Nanobody replacements against a DUF3795 domain-containing protein

A helical arginine stands out at this site on the target, a DUF3795 domain-containing protein from a Dehalococcoidia bacterium: the starting nanobody's CDR3 both rests against it and hydrogen-bonds to it.

Target: MEGEHLAAVCGTYCGSCRIYRARHDIDRKNSERVLQRLSEQLNVPVELVTCEGCLHEGRSSIAFERCEVAQCAASKPGVSRCSDCPDFPCNLIIEHCNCGVPHYSDGLKNICRQQKIGIYEWCQEEYERIRCQFCGVSLDWYAQTCYRCGTKNATRITGFLKDRPPDYTHYRA

Starting binder: EVQLVESGGGVVQPGGSLRLSCVASRIDIRFLPMAWYRQTPGNQRDWLATIDDGDGTTYADSVKGRFTVSRDNAKNTVYLQMNSLRPEDTALYYCRDRILFYWGQGTLVTVSS

Modelled complex:
Amino acid sequence: MEGEHLAAVCGTYCGSCRIYRARHDIDRKNSERVLQRLSEQLNVPVELVTCEGCLHEGRSSIAFERCEVAQCAASKPGVSRCSDCPDFPCNLIIEHCNCGVPHYSDGLKNICRQQKIGIYEWCQEEYERIRCQFCGVSLDWYAQTCYRCGTKNATRITGFLKDRPPDYTHYRA
Amino acid sequence: EVQLVESGGGVVQPGGSLRLSCVASRIDIRFLPMAWYRQTPGNQRDWLATIDDGDGTTYADSVKGRFTVSRDNAKNTVYLQMNSLRPEDTALYYCRDRILFYWGQGTLVTVSS
């Protein structure tokens, strides 16, 4: 398991983030290709396309200083993430999760699950959920086809694929 | 450095319409969910609308049916069409990307008789 720090402040599982996967996948050719594409898409030099999660030691997130949710948790002594914040659910996290960005849309459900079973168990669930059903490599949020073996996987694929509209209605309530 | 620049704000009577623009530079909005927010004095910024990178749109309940978000990728610009404006829509309006979290500087909309 890659660690509990992959349970982000906002309820996102960073182990499925495309940036995180591009730095940590064992397939070096695929990783370099994905990093170059991300560099072009984000207009960020490729060496700066890196993120270890907002809760990694040193807080190595490409957007940490601009993310209000991460900054909120960082300003509260004794709070690492929204699942251990006494103010949850607050307007900030509700708007962050419900603002129409597919990979944030599960955040409220995830935070509630983390409160029920704990961060360790939740990260175990997410790790198993994101793996290719055939070859076991970790897949990013939007991957439908495993980059290693070509197997189609049931994934939460939206946002960055032009031909696939988001459908997160079952997570909004 | 990344810049988001809003424009199109102004003074309008209740029931009127305005179209706001957000022009991006040094970031490509084709690959980014883009959102509009507004802020009244003494309050937090409120989310209004998002357009994702597949042109799916989502709206806050307070603006559904009155506001429409759109974009022109060739112009690297996001729009907010605001119709049936009310005095409570008076605010500073911001655009924002939802991946790298850059903010614009805001454009003022005043709705008064």

All structures and binding effects here come from computation, not measurement. Numbering runs sequentially along each chain, without an antibody scheme.

Trial 1. F31Y and T50H replace binder Phe31 in CDR1, which lies against target Gln41, and Thr50 in CDR2, which hydrogen-bonds to the target's Cys99 backbone. In simulations, the variant binds far less favorably than the starting design. Tyr31 keeps its contact, but His50 meets target Cys99 and Gly100 without the hydrogen bond, and the pose shifts. Histidine may fit this loop poorly, though neither replacement is tested alone.

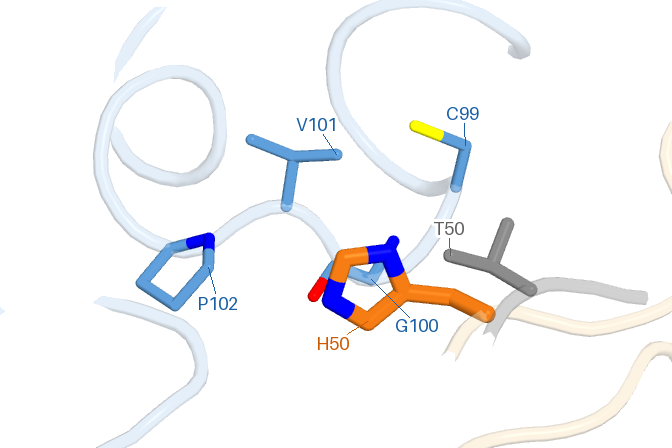
T50H beside target Cys99 to Pro102, with the old side chain gray, the new one orange and target residues blue. Here and below, any dashes link polar atoms that lie close in one sampled model; the text counts only contacts that most of the models share.

Trial 2. D28N and L100F replace binder Asp28, which grazes target Gln41, and Leu100 in CDR3, which contacts target Leu42, Ile62 and Arg66. When the pair is modeled, the complex is stabilized. Asn28 hydrogen-bonds to the backbones of target Gln41 and Leu42, Phe100 keeps leucine's partners, and binder Ile27 and Leu32 gain hydrophobic contacts. A better-seated CDR1 may explain the gain, and both replacements carry forward.

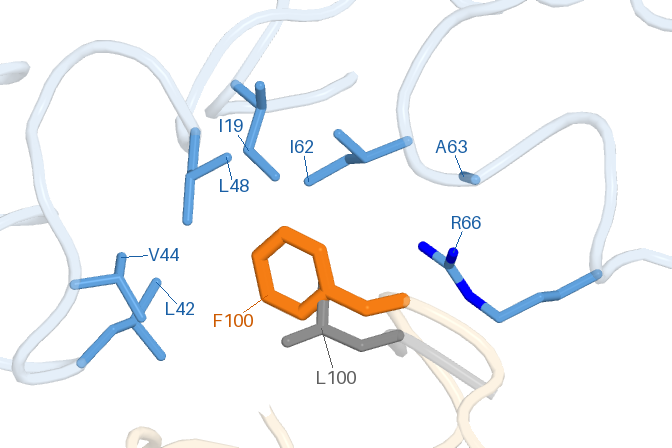
L100F among target Leu42, Ile62 and Arg66.

Trial 3. F101S and Y102F alter CDR3, where Phe101 lies against target Arg66, Cys67, His96 and Tyr104, and Tyr102 against Arg66. Prediction: the pair greatly weakens binding relative to the best design so far. No reliable pose emerges. Losing the well-surrounded Phe101 ring is a plausible cause, but the missing Tyr102 hydroxyl could also matter.

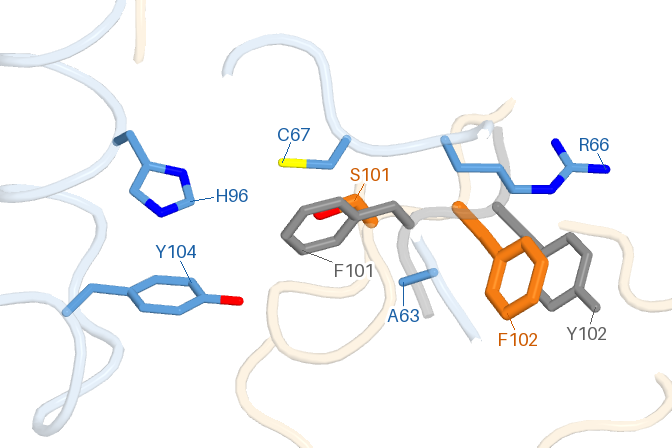
F101S and Y102F with target Arg66, Cys67, His96 and Tyr104.

Trial 4. I27Q and F31L change CDR1 residues that rest on target Val44 and Gln41, respectively. Modeling suggests that the binder loses affinity. Leu31 still meets Gln41, while Gln27 only skims target Leu42 and Asn43. The lost hydrophobic contact with Val44 may contribute, as may removal of the ring.

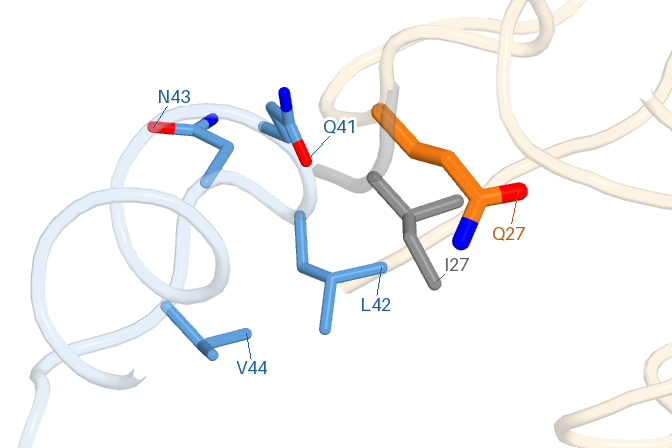
I27Q beside target Gln41 to Val44.

Trial 5. R26V, I99L and Y102D replace binder Arg26, marginally touching target Asn43 and Val44; Ile99, loosely near target Ile19, Ala63 and His103; and Tyr102, on target Arg66. The short version: likely much worse binding. Val26 makes a backbone hydrogen bond to Asn43, Leu99 reaches target Leu42, and Asp102 forms a salt bridge with Arg66. Charge pairing may be a poor substitute for tyrosine's broad face, though the effects are not separated.

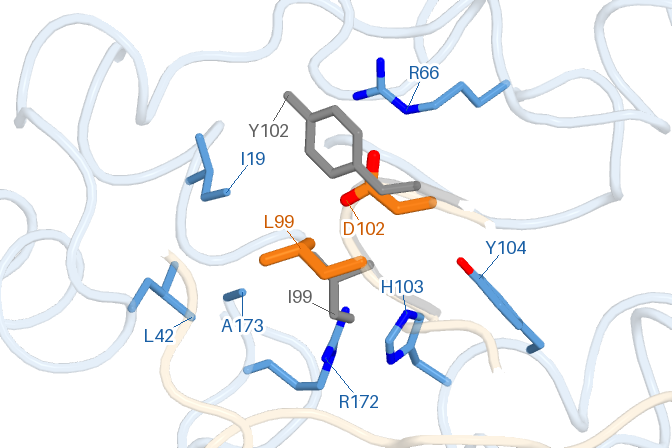
I99L and Y102D with target Ile19, Leu42 and Arg66.

Trial 6. T50V removes the hydroxyl from binder Thr50, which hydrogen-bonds to the target's Cys99 backbone and touches its Gly100. In simulations, this variant binds far less favorably than the best design so far. Val50 touches both residues without the bond, and binder Thr58 leaves Gly100. Since valine nearly matches threonine in shape, the hydroxyl probably matters.

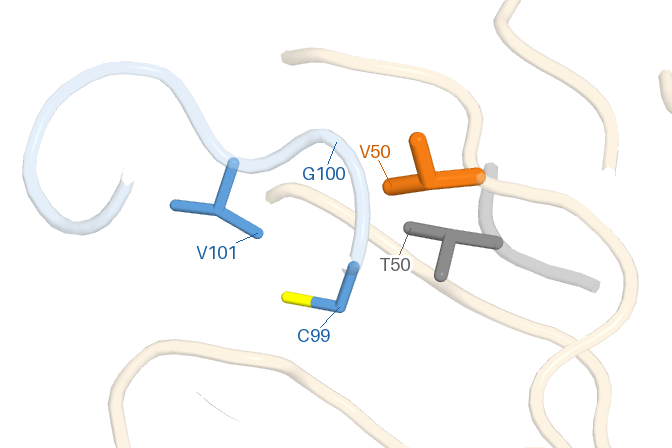
T50V beside target Cys99, Gly100 and Val101.

Trial 7. F100V shrinks binder Phe100, which sits against target Leu42 and Ile62 and bonds through its backbone to target Arg66. The modeled complex is destabilized. Val100 keeps Ile62 and Arg66 but loses Leu42, while binder Asn28 loses its hydrogen bonds and Ile27 its packing. A larger hydrophobic side chain here may help seat CDR1.

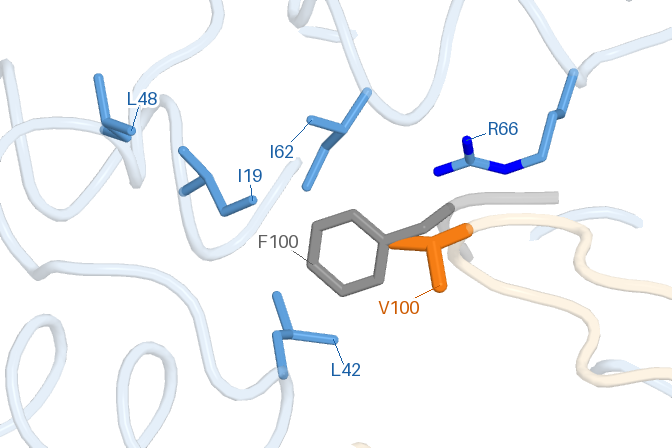
F100V among target Leu42, Ile62 and Arg66.

Trial 8. Y102H changes the binder ring that lies on target Arg66. Prediction: this replacement weakens binding. His102 still lies on the arginine, so the contacts alone do not explain the loss. Its smaller ring may cover that side chain less well.

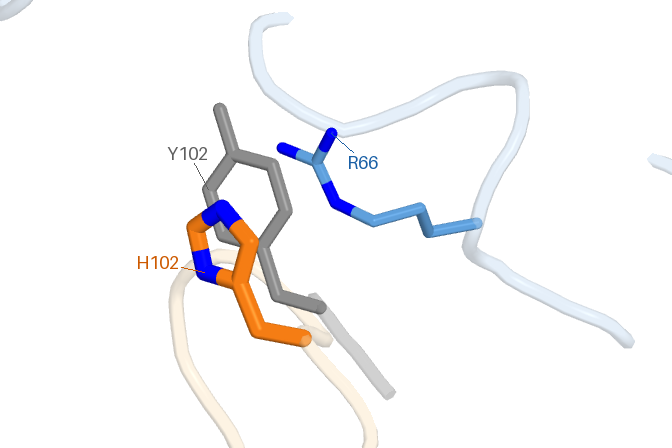
Y102H beside target Arg66.

Trial 9. T58S and R98M replace binder Thr58, on target Gly100, and Arg98, which hydrogen-bonds to target His96 and Tyr104 and touches Val101. Modeling suggests that the binder roughly retains its affinity, and neither replacement is kept. Ser58 only brushes the target. Met98 loses His96 but meets target Cys99 and Val101 and keeps the backbone bond to Tyr104. A new salt bridge from binder Lys64 to target Asp163 may offset one lost between binder Arg96 and target Glu68.

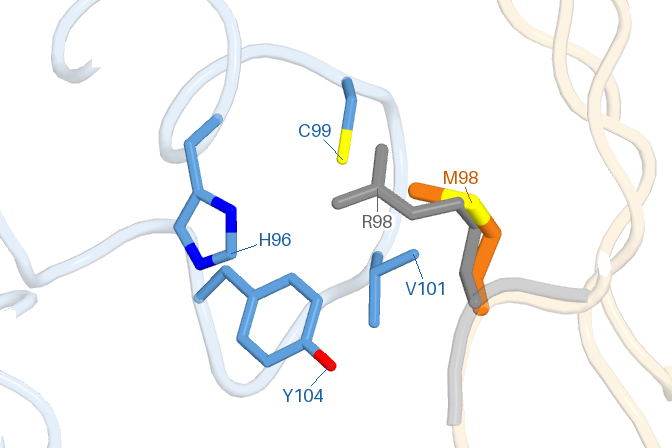
R98M among target His96, Cys99, Val101 and Tyr104.

Trial 10. I99W enlarges a CDR3 residue that only grazes target Ile19, Ala63 and His103. In short: likely worse binding. Trp99 gains packing against Ile19, which does not account for the decline. The bulky ring may be awkward for the loop to accommodate.

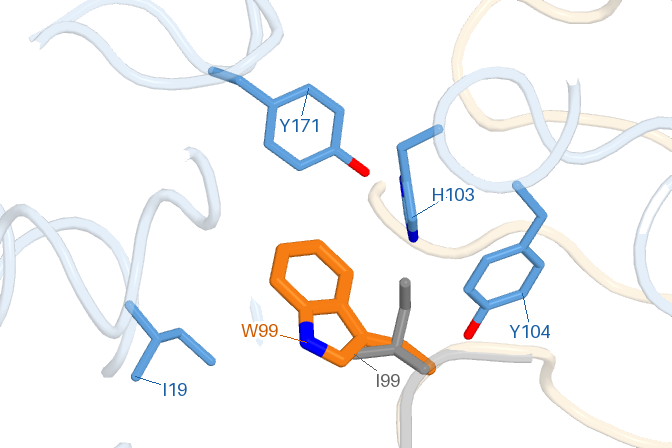
I99W with target Ile19, His103, Tyr104 and Tyr171.

Trial 11. Y102L puts a branched aliphatic side chain in place of the binder tyrosine on target Arg66. In simulations, the variant binds far less favorably. It cannot be placed with confidence. With histidine also falling short, the arginine seems to prefer tyrosine's broad, flat ring, perhaps with its hydroxyl.

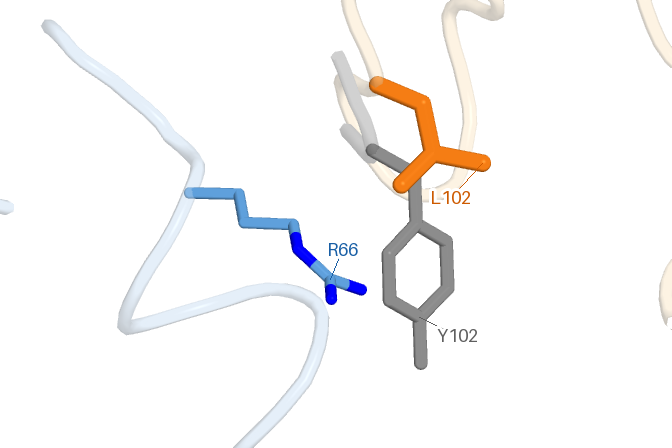
Y102L with target Arg66.

Trial 12. R98K keeps the positive charge of binder Arg98, which contacts target His96, Val101 and Tyr104. When it is modeled, the complex is stabilized, and Lys98 carries forward. Lysine keeps the Val101 packing and the backbone bond to Tyr104 but gives up the His96 bond. No new contact explains the gain, although a slimmer side chain may fit more easily.

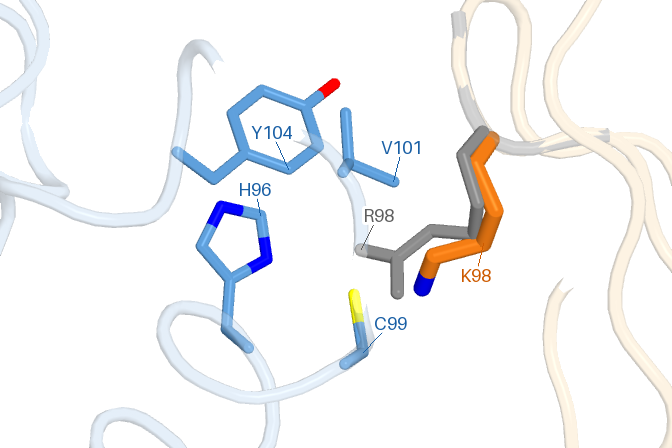
R98K among target His96, Cys99, Val101 and Tyr104.

Trial 13. P33F, D53P and I99L span the CDRs: Pro33 touches target Val101, Asp53 has no steady partner, and Ile99 makes only glancing contacts. Prediction: together they strengthen binding. Phe33 spreads over target Val101, Pro102 and Tyr171, Pro53 also meets Tyr171, and Leu99 covers target Leu42 and Ile62 as binder Phe100 leaves Leu42. Broader hydrophobic contact probably helps. All three carry forward, with individual contributions unresolved.

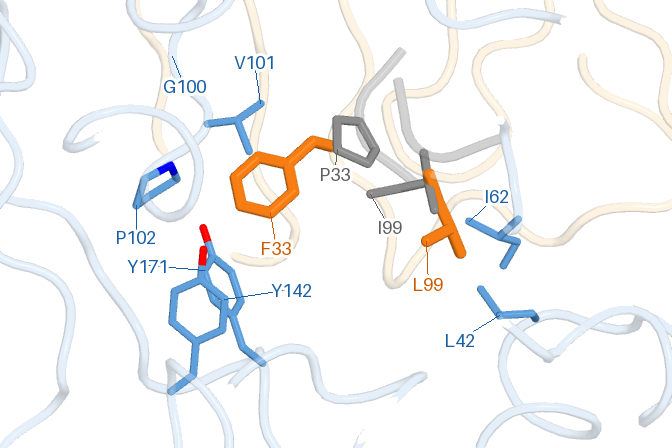
P33F and I99L with target Leu42, Ile62, Val101, Pro102 and Tyr171.

Trial 14. F33K and Y102W replace binder Phe33, on target Val101, Pro102 and Tyr171, and binder Tyr102, on target Arg66. Modeling suggests a large loss of affinity against the best design so far. There is no dependable pose to inspect. A charge on the hydrophobic patch, an oversized ring at Arg66, or both could be responsible.

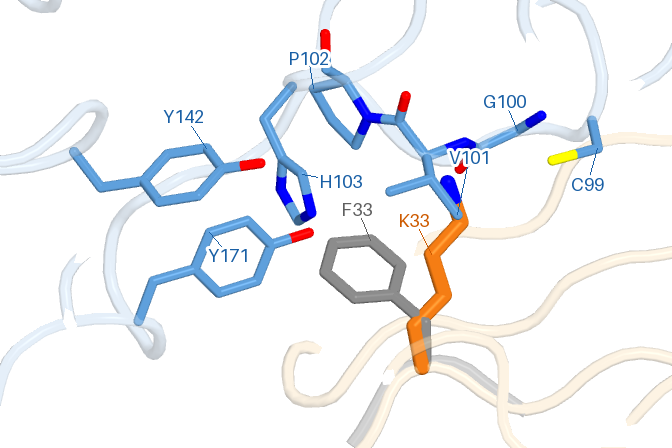
F33K near target Val101, Pro102 and Tyr171, with the variant laid onto the earlier design's pose.

Trial 15. R26L, R96I and F100M replace binder Arg26, skimming target Asn43 and Val44; Arg96, bonded to the target's Arg66 backbone and paired with its Glu68; and Phe100, on target Leu48 and Ile62. The short version: likely much worse binding. The binder sits differently, with Leu26 bonded to target Arg164, Ile96 unpartnered, and Met100 on target Pro102, Tyr142 and Tyr171. Losing the polar anchors of Arg96 may contribute.

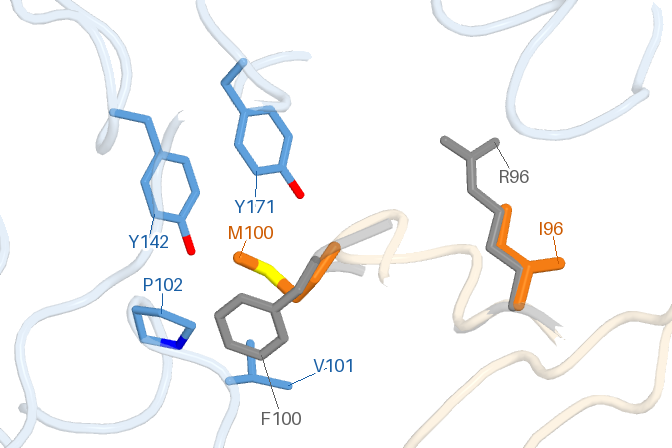
F100M and R96I with target Pro102, Tyr142 and Tyr171, the old binder laid onto the new pose.

Trial 16. F33W, T50N and G54P replace binder Phe33, on the target's Val101 patch; Thr50, bonded to target Cys99; and Gly54, just reaching target His170. In simulations, the variant binds far less favorably. The pose shifts, Trp33 bonds to the target's Gly100 backbone but loses its Tyr171, and Pro54 has no steady contact. Asn50 keeps the Cys99 bond, so added bulk or a stiffened CDR2 may be the problem.

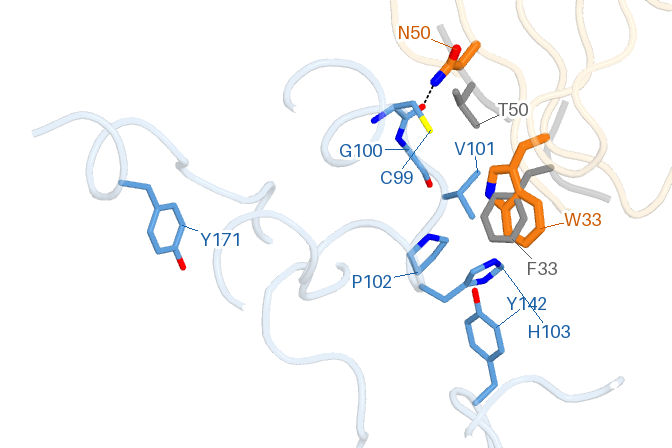
F33W and T50N with target Cys99, Gly100, Val101 and Tyr171.

Trial 17. D52S, G54K and F100Q replace binder Asp52, which pairs with target Arg164 and hydrogen-bonds to Tyr171; Gly54, near target His170; and Phe100, on target Leu48 and Ile62. The modeled complex is strongly destabilized. Its pose is uncertain. Removing a salt bridge and presenting an amide to hydrophobic residues are both plausible costs.

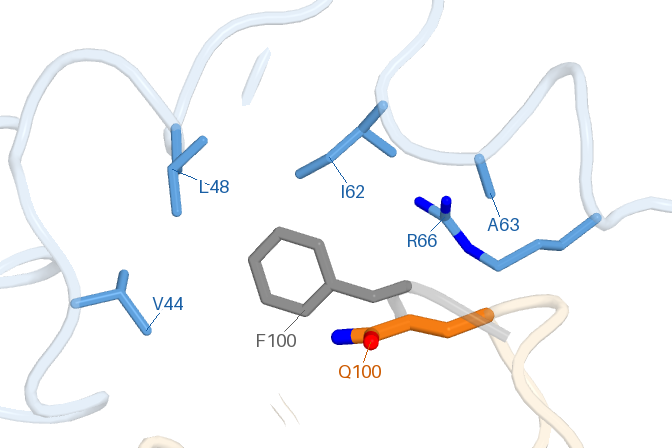
F100Q near target Leu48, Ile62 and Arg66, with the variant laid onto the earlier design's pose.

Trial 18. N28R, G54R and Y59W replace binder Asn28, bonded to target Gln41 and Leu42; Gly54, grazing target His170; and Tyr59, without a steady partner. Prediction: the combination greatly weakens binding. In a different pose, Arg28 meets target Cys99, Arg54 contacts target Arg66 despite their like charges, and Trp59 stays unengaged. The long arginines may not fit the earlier arrangement.

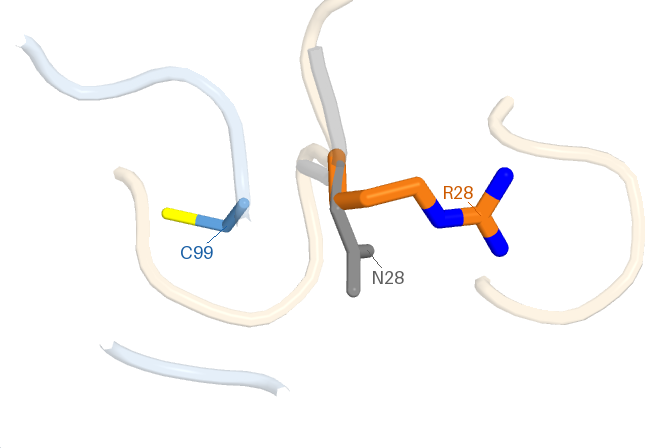
N28R beside target Cys99, with the old binder laid onto the new pose.

The overall best design carries D28N, P33F, D53P, R98K, I99L and L100F. It is predicted to bind far better than the start, with a confidently modeled interface.

Final binder: EVQLVESGGGVVQPGGSLRLSCVASRINIRFLFMAWYRQTPGNQRDWLATIDPGDGTTYADSVKGRFTVSRDNAKNTVYLQMNSLRPEDTALYYCRDKLFFYWGQGTLVTVSS

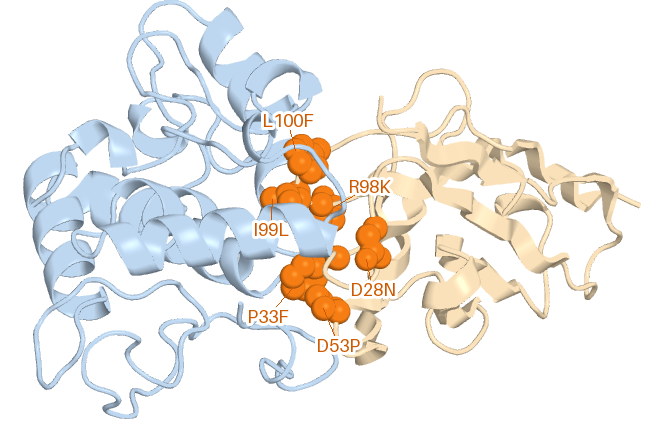
The whole final complex, with the target pale blue, the binder pale orange and side chains that differ from the start as orange spheres.

The predictions favor a CDR3 that surrounds target Arg66, with Arg96 pairing with target Glu68, Phe101 alongside and tyrosine at 102. They favor Leu99 and Phe100 on the target's hydrophobic Leu42, Leu48 and Ile62, and lysine over arginine at binder position 98. The target's Cys99 backbone suits the small hydrogen-bond donor Thr50. Evidence from combined replacements also supports binder Asn28 and Ile27 along target Gln41 to Val44, binder Phe33 and Pro53 around target Tyr171, and binder Asp52 opposite target Arg164.

In the binder, the predictions argue against removing the hydroxyl at 50, shrinking 100 to valine, enlarging 99 to tryptophan or replacing Tyr102. Less directly, they disfavor polar or charged side chains at the packing positions 27, 33, 100 and 101.